Interviewer: How does the starting minibinder sit on its target, a bacterial GIY-YIG domain-containing protein?

Target: MVQEYKGPYQYSDKVVGDWNSDEIGVYYCGYLSNGKLTVLYVGRGVGDGGIRGRLLNHLRNDYWPDVTHFGYRVCSTTKEAEDFEASEIKRLQPKYNKQGK

Starting design: NQLGLGNLSARQQLKQIVGQAKGMLERYAHLKGKKLDEYRAILMKMFKKAETLKKDADKKALTKLVEKVFVEARAVLIEVKAEEKARKAANQ

Computed backbone of the complex, before any changes:
Amino acid sequence: MVQEYKGPYQYSDKVVGDWNSDEIGVYYCGYLSNGKLTVLYVGRGVGDGGIRGRLLNHLRNDYWPDVTHFGYRVCSTTKEAEDFEASEIKRLQPKYNKQGK
Amino acid sequence: NQLGLGNLSARQQLKQIVGQAKGMLERYAHLKGKKLDEYRAILMKMFKKAETLKKDADKKALTKLVEKVFVEARAVLIEVKAEEKARKAANQ
């Protein structure tokens, strides 16, 4: 079961680093417009570190100057996260996913 | 497409985009470039103007302009990063 959307949260090493979570699922990176998150990237966090671990990796390794916030949806299994990620990428067509990651 | 709840007032919307644009400038303040400095100057003028607007219509209009410039500044930041990468590769 995919849980409800949680967000927006500030996309920063402090906020993500202070977040005590191993939860797996799908996450969204982007910026706020009229209080809503305009999504620029969709990914999944599975395995060690989960969603949090993937966000830390992006913060350190990806150059996304217009990403200021993130949100997420917790998934129950790796397969659920993989399937949901694929459907959300298809639905949202995020700019950074089109650049090959 | 967007996620979450909307319904911010004109004042709140302007404050939000100004805050995001300021955050972007601060995070990448170490990067150098003439074109980037032009966008920094444009955004700083817009931030000052945001403090003076009283009418909701003016706040909404400035919000849209800052959003546009915010996206354009992203493109310049990507150019600056690509030029740095190319310069480092040529020096190796």
């Amino acid at each position: 079961m995919v849980q409800e959307y949680k967000g927006p949260y500030q996309y920063s090493d402090k906020v993500v680093g202070d977040w005590n979570s191993d939860e797996i699922g799908v996450y969204y990176c982007g910026y706020l417009s009229n209080g809503k998150l305009t999504v620029l990237y969709v990914g999944r966090g599975v395995g060690d570190g989960g969603i949090r671990g993937r966000l830390l990796n992006h913060l350190r390794n990806d150059y996304w100057p217009d990403v200021t916030h993130f949100g997420y949806r917790v998934c129950s299994t790796t397969k659920e996260a993989e399937d949901f990620e694929a459907s959300e990428i298809k639905r949202l067509q995020p700019k950074y996913n089109k650049q090959g990651k | 497409n967007q996620l979450g709840l909307g319904n911010l007032s004109a004042r709140q919307q302007l404050k939000q985009i100004v805050g995001q644009a300021k955050g972007m400038l601060e995070r990448y303040a170490h990067l150098k470039g003439k074109k980037l400095d032009e966008y920094r100057a444009i955004l700083m003028k817009m931030f000052k103007k945001a403090e003076t607007l009283k009418k909701d219509a003016d706040k909404k209009a400035l919000t849209k302009l800052v959003e546009k410039v915010f996206v354009e500044a992203r493109a310049v930041l990507i150019e600056v990063k690509a030029e740095e990468k190319a310069r480092k590769a040529a020096n190796q």

Designer: All structures and binding outcomes here are computed predictions, not laboratory measurements. The binder's opening loop pairs its backbone with target strand residues Leu37 and Val39. Its first helix runs past target Leu32, Asn34 and Thr68, then joins its third helix around the target loop containing Pro65.

Interviewer: What happens with R27K and R74M?

Designer: Computed binding goes up, making this mutant the working design. Binder Met74 still rests against target Pro65 and Asp66, giving up arginine's salt bridge to Asp66 and hydrogen bond to Tyr96. Binder position 27 loses its faint contacts, while Glu67 and Val71 reach target Tyr31. Either mutation could be responsible.

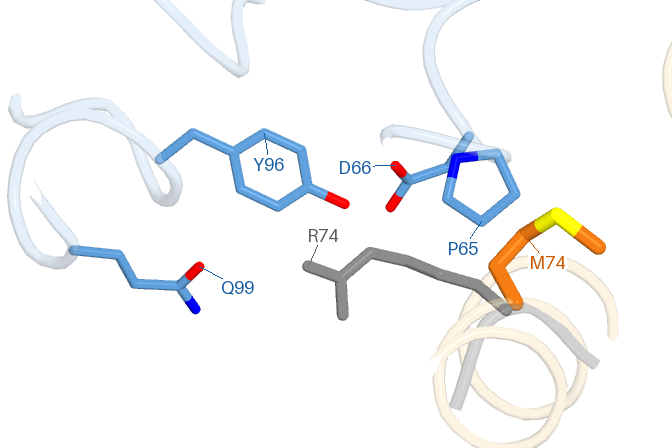
R74M, with the old side chain gray, the new one orange, and target Pro65, Asp66, Tyr96 and Gln99 blue. These views use one predicted model apiece and draw its polar contacts as dashes; only those that persist from model to model count as bonds in the text.

Interviewer: And Q20I?

Designer: It is predicted to bind far worse. Binder Gln20, in the first helix, hydrogen-bonds to target Thr68 and the Leu32 backbone. Isoleucine's side chain cannot form those bonds, which may be why the mutant has no reliable placement.

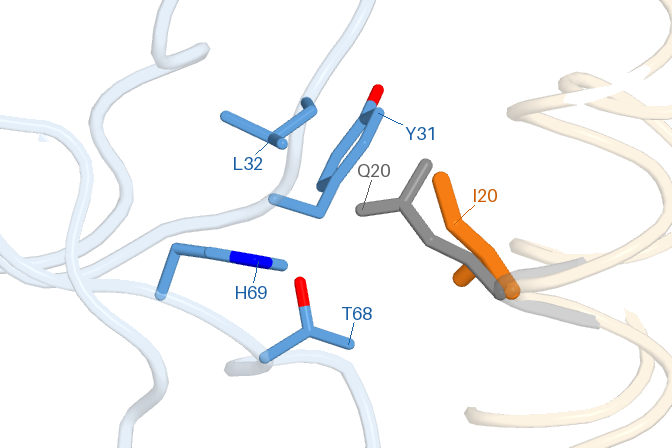
Q20I laid onto the earlier design's pose, beside target Tyr31, Leu32, Thr68 and His69.

Interviewer: What about N1I with G6F?

Designer: Computed binding goes down sharply. In the working design's opening loop, Asn1 and Gly6 make backbone hydrogen bonds to target Val39 and Asn34, respectively. Bulky hydrophobic replacements might disturb that loop, but the mutant's position is uncertain and the two effects cannot be separated.

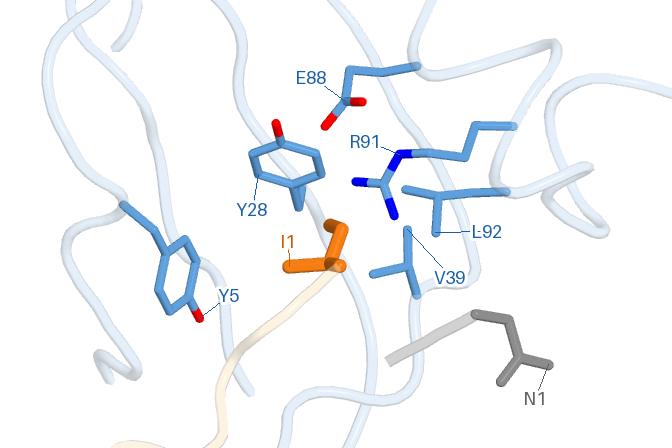
N1I laid onto the earlier design's pose, near target Val39, Arg91 and Leu92.

Interviewer: How does G6P fare?

Designer: It is predicted to diminish binding. Binder Gly6's backbone hydrogen bond to target Asn34 gives way to a glancing contact. Proline restricts the backbone and lacks an amide hydrogen, either of which could matter here.

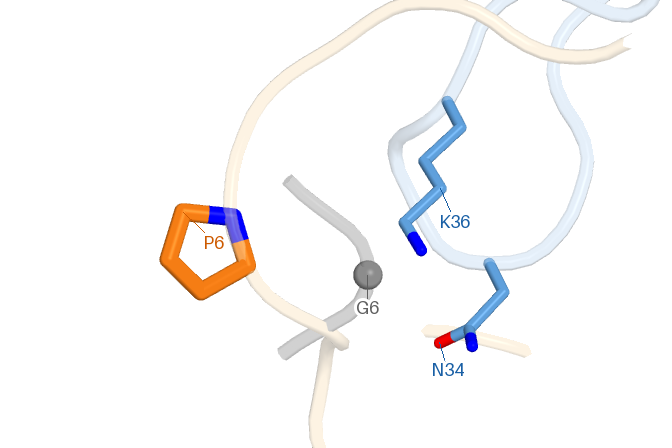
G6P beside target Asn34 and Lys36.

Interviewer: What do L5E and L77I do?

Designer: Together they are predicted to boost binding greatly, and both are carried forward. Binder position 5 only grazes the target before and after, and position 77 stays against target Pro65, so local contacts explain little. Elsewhere, binder Lys27 gains a salt bridge and binder Tyr28 a hydrogen bond to target Asp62, while packing on target Tyr63 is lost.

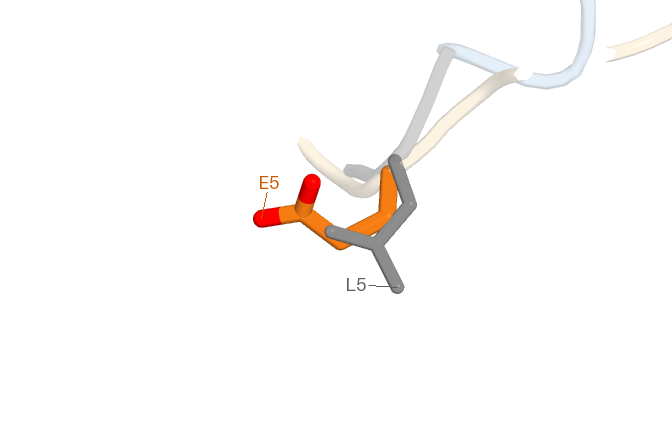
L5E, with no target residue close enough to be drawn.

Interviewer: And L8F with Q16V?

Designer: This mutant is predicted to bind much worse and cannot be placed with confidence. Binder Leu8 normally lies against target Asn34 and Gly35, whose backbone also hydrogen-bonds to binder Gln16. Valine lacks glutamine's reach and polarity, and phenylalanine might crowd the turn; either could account for the loss.

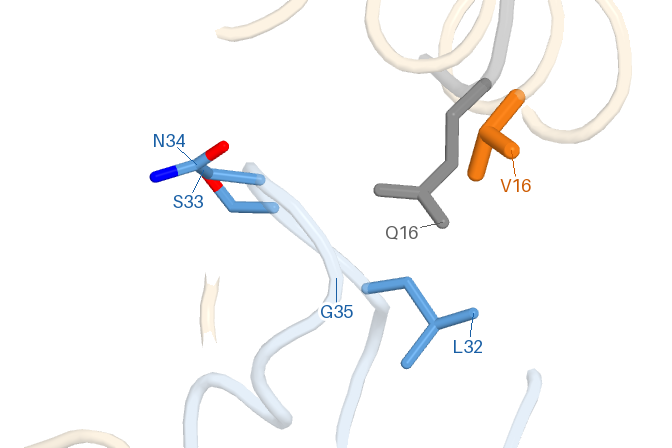
Q16V beside target Leu32, Ser33, Asn34 and Gly35.

Interviewer: What does M74A do?

Designer: It is predicted to bind better and becomes the working design. Binder Ala74 keeps methionine's contacts with target Pro65 and Asp66. Binder Lys81 regains target Tyr63, although the bonds to target Asp62 disappear. A small side chain may let the third helix settle more comfortably against this loop.

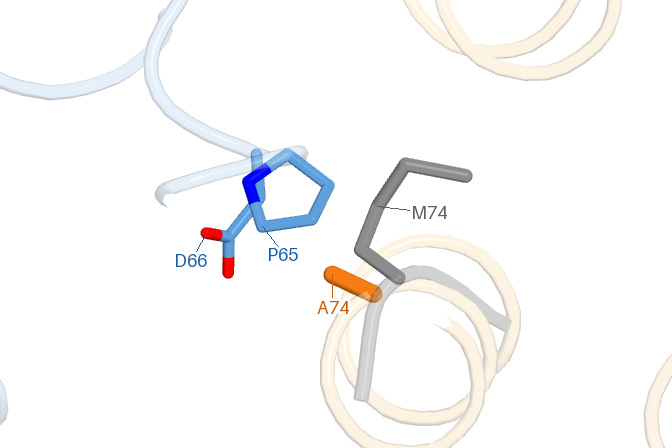
M74A beside target Pro65 and Asp66.

Interviewer: How about M24W?

Designer: Computed binding goes down steeply. Binder Met24 nestles against target Pro65, whereas tryptophan hydrogen-bonds to that residue's backbone, and binder Ile17 loses target Tyr31. The broad, rigid ring probably fits poorly between the first helix and the target.

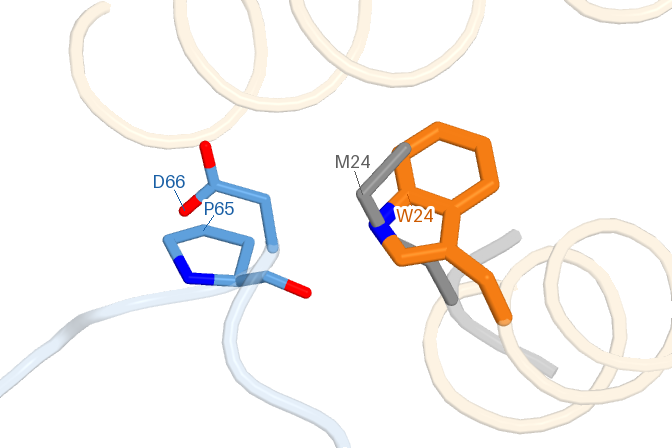
M24W beside target Pro65 and Asp66.

Interviewer: What comes of Q2W and A74R?

Designer: They are predicted to diminish binding greatly. Binder Gln2 hydrogen-bonds to target Ser33 and Thr38 and lies along Lys36 through Thr38; tryptophan keeps only Lys36. Binder Arg74 recovers its hydrogen bond to target Tyr96. The lost strand contacts are a plausible cause, but renewed bulk at position 74 may contribute.

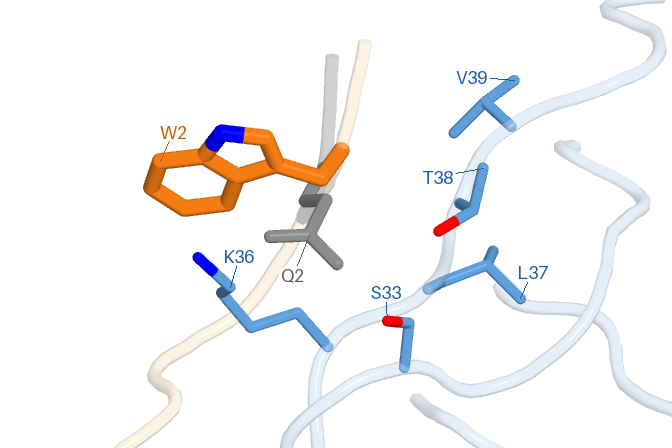
Q2W beside target Ser33, Lys36, Leu37 and Thr38.

Interviewer: And G6Q with K81M?

Designer: Predicted binding holds about level, so the working design stays. Binder Gln6 leans on target Gly35, which glycine only brushes. Binder Met81 meets target Tyr63 as lysine does, suggesting that this contact relies on the side chain's carbons more than its charge.

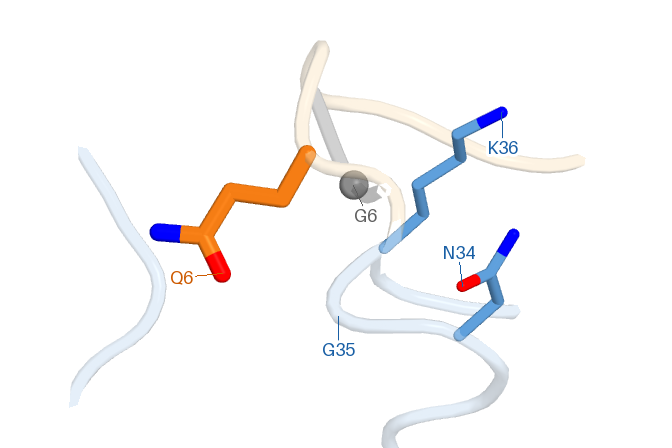
G6Q beside target Asn34, Gly35 and Lys36.

Interviewer: What about F70H with K81N?

Designer: The pair is predicted to bind far worse, with no dependable arrangement on the target. In the working design's third helix, Phe70 covers target Tyr31 and Asp66, and Lys81 touches target Tyr63. Both replacements offer less nonpolar surface, though this mutant alone cannot show which matters.

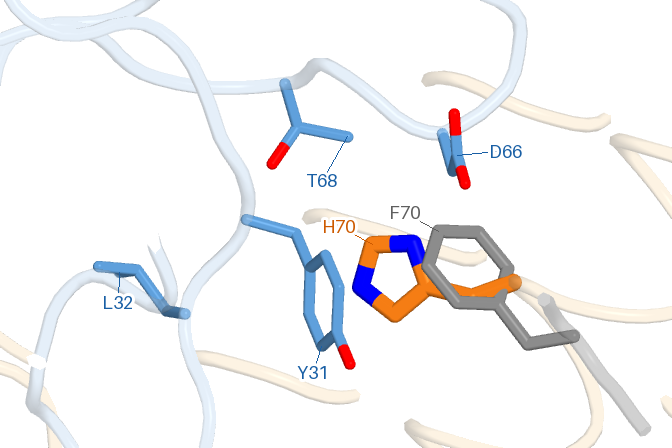
F70H beside target Tyr31, Leu32, Asp66 and Thr68.

Interviewer: How do G6A and Q16E fare?

Designer: Computed binding is essentially unchanged, and neither is kept. Binder Ala6 settles against target Gly35. Binder Glu16 preserves glutamine's contact with target Leu32 and its hydrogen bonds to the Asn34 and Gly35 backbone, presumably because it has similar length and also accepts hydrogen bonds.

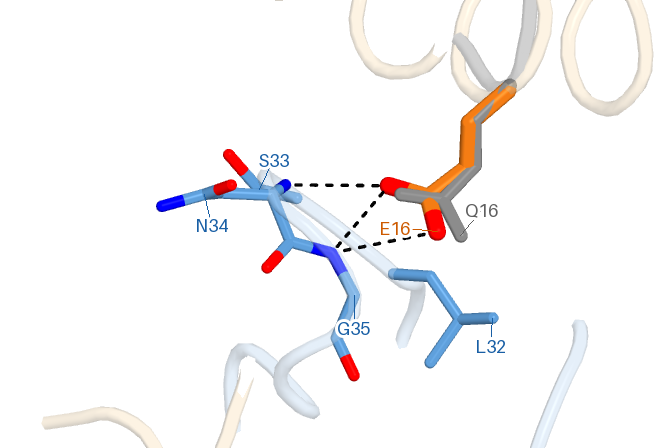
Q16E beside target Leu32, Ser33, Asn34 and Gly35.

Interviewer: And L8I with M24R?

Designer: This mutant is predicted to bind about equally well, leaving the working design in place. Binder Ile8 retains leucine's contacts with target Asn34 and Gly35. Binder Arg24 trades packing on target Pro65 for a hydrogen bond to its backbone, a salt bridge to Asp62 and contact with Thr68. Unlike tryptophan, arginine may be flexible enough to fit.

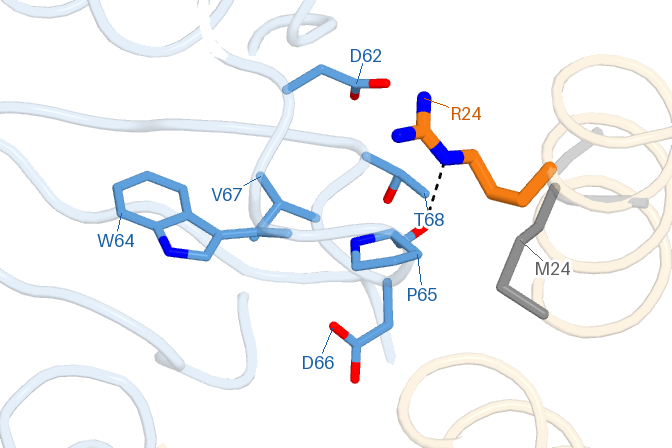
M24R near target Asp62, Pro65 and Thr68.

Interviewer: What happens with Q13N and K81F?

Designer: Computed binding hardly moves, so neither is adopted. Binder Asn13 still hydrogen-bonds to target Asn34, now through the target's backbone, and binder Phe81 takes over lysine's contact with target Tyr63. A shorter amide and an aromatic ring seem adequate substitutes.

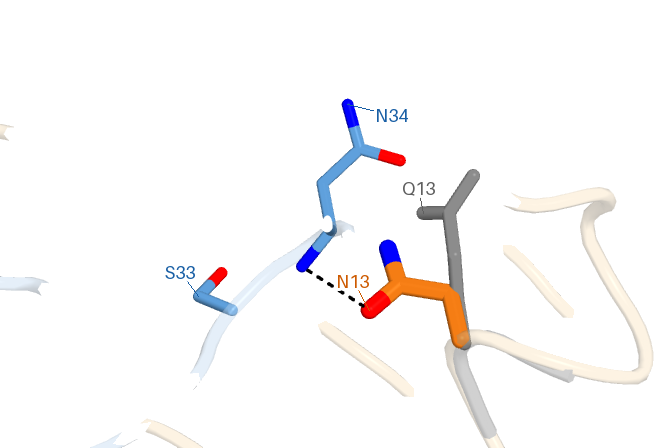
Q13N beside target Ser33 and Asn34.

Interviewer: How about L3I with A41V?

Designer: Predicted binding stays about the same, and the working design is unchanged. Like leucine, binder Ile3 fits against target Tyr5, Tyr28 and Val39 and pairs its backbone with Leu37, so this hydrophobic patch appears to accept either shape. Binder position 41, in the second helix, has no lasting target contact with either side chain.

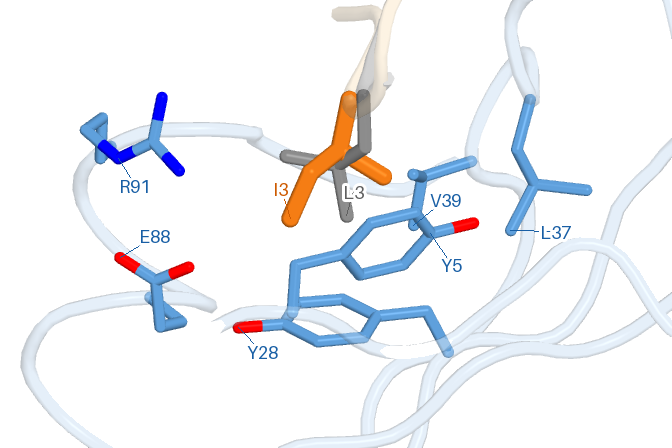
L3I among target Tyr5, Tyr28, Leu37 and Val39.

Interviewer: And F70H alone?

Designer: Computed binding goes far down, and the mutant's placement is unreliable. This mutation is therefore damaging even without K81N. Binder Phe70's packing against target Tyr31 and Asp66 apparently suits a hydrophobic ring better than the smaller, more polar histidine.

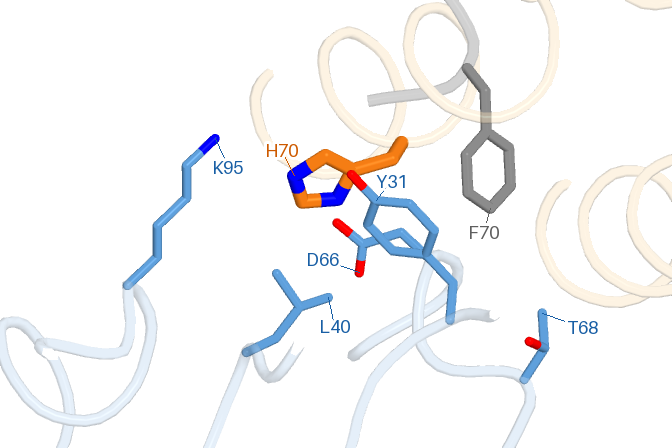
F70H near target Tyr31, Asp66 and Thr68.

Interviewer: Which design ranks best overall?

Designer: The one carrying L5E, R27K, R74A and L77I relative to the start. It is predicted to bind far better than the starting design, with a confidently modelled interface.

Final design: NQLGEGNLSARQQLKQIVGQAKGMLEKYAHLKGKKLDEYRAILMKMFKKAETLKKDADKKALTKLVEKVFVEAAAVIIEVKAEEKARKAANQ

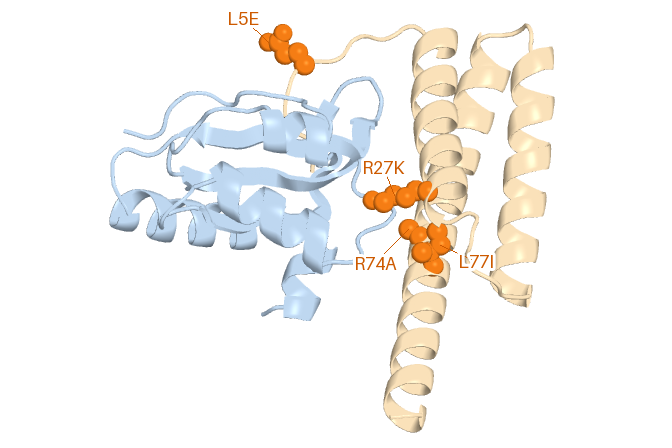
The whole final complex, with the target pale blue, the binder pale orange and side chains that differ from the start as orange spheres.

Interviewer: What does this target want from a binder?

Designer: The predictions favor an opening loop paired with the target's strand, with a hydrogen-bonding glutamine at binder position 2 and leucine or isoleucine at 3 and 8. Along the first helix they favor polar side chains that reach the target's Leu32 to Gly35 stretch: glutamine or asparagine at 13, glutamine or glutamate at 16, and glutamine at 20.

Around target Tyr31, Pro65 and Asp66, they favor binder Phe70, a small alanine at 74 and a flexible methionine or arginine at 24. Binder Glu5 and Ile77 are supported only as a pair, while position 81 tolerates lysine, methionine or phenylalanine against target Tyr63.

The predictions argue against proline at binder position 6, isoleucine at 20, tryptophan at 24 and histidine at 70. They also disfavor N1I with G6F, L8F with Q16V, and Q2W with A74R, though those warnings apply to the combinations.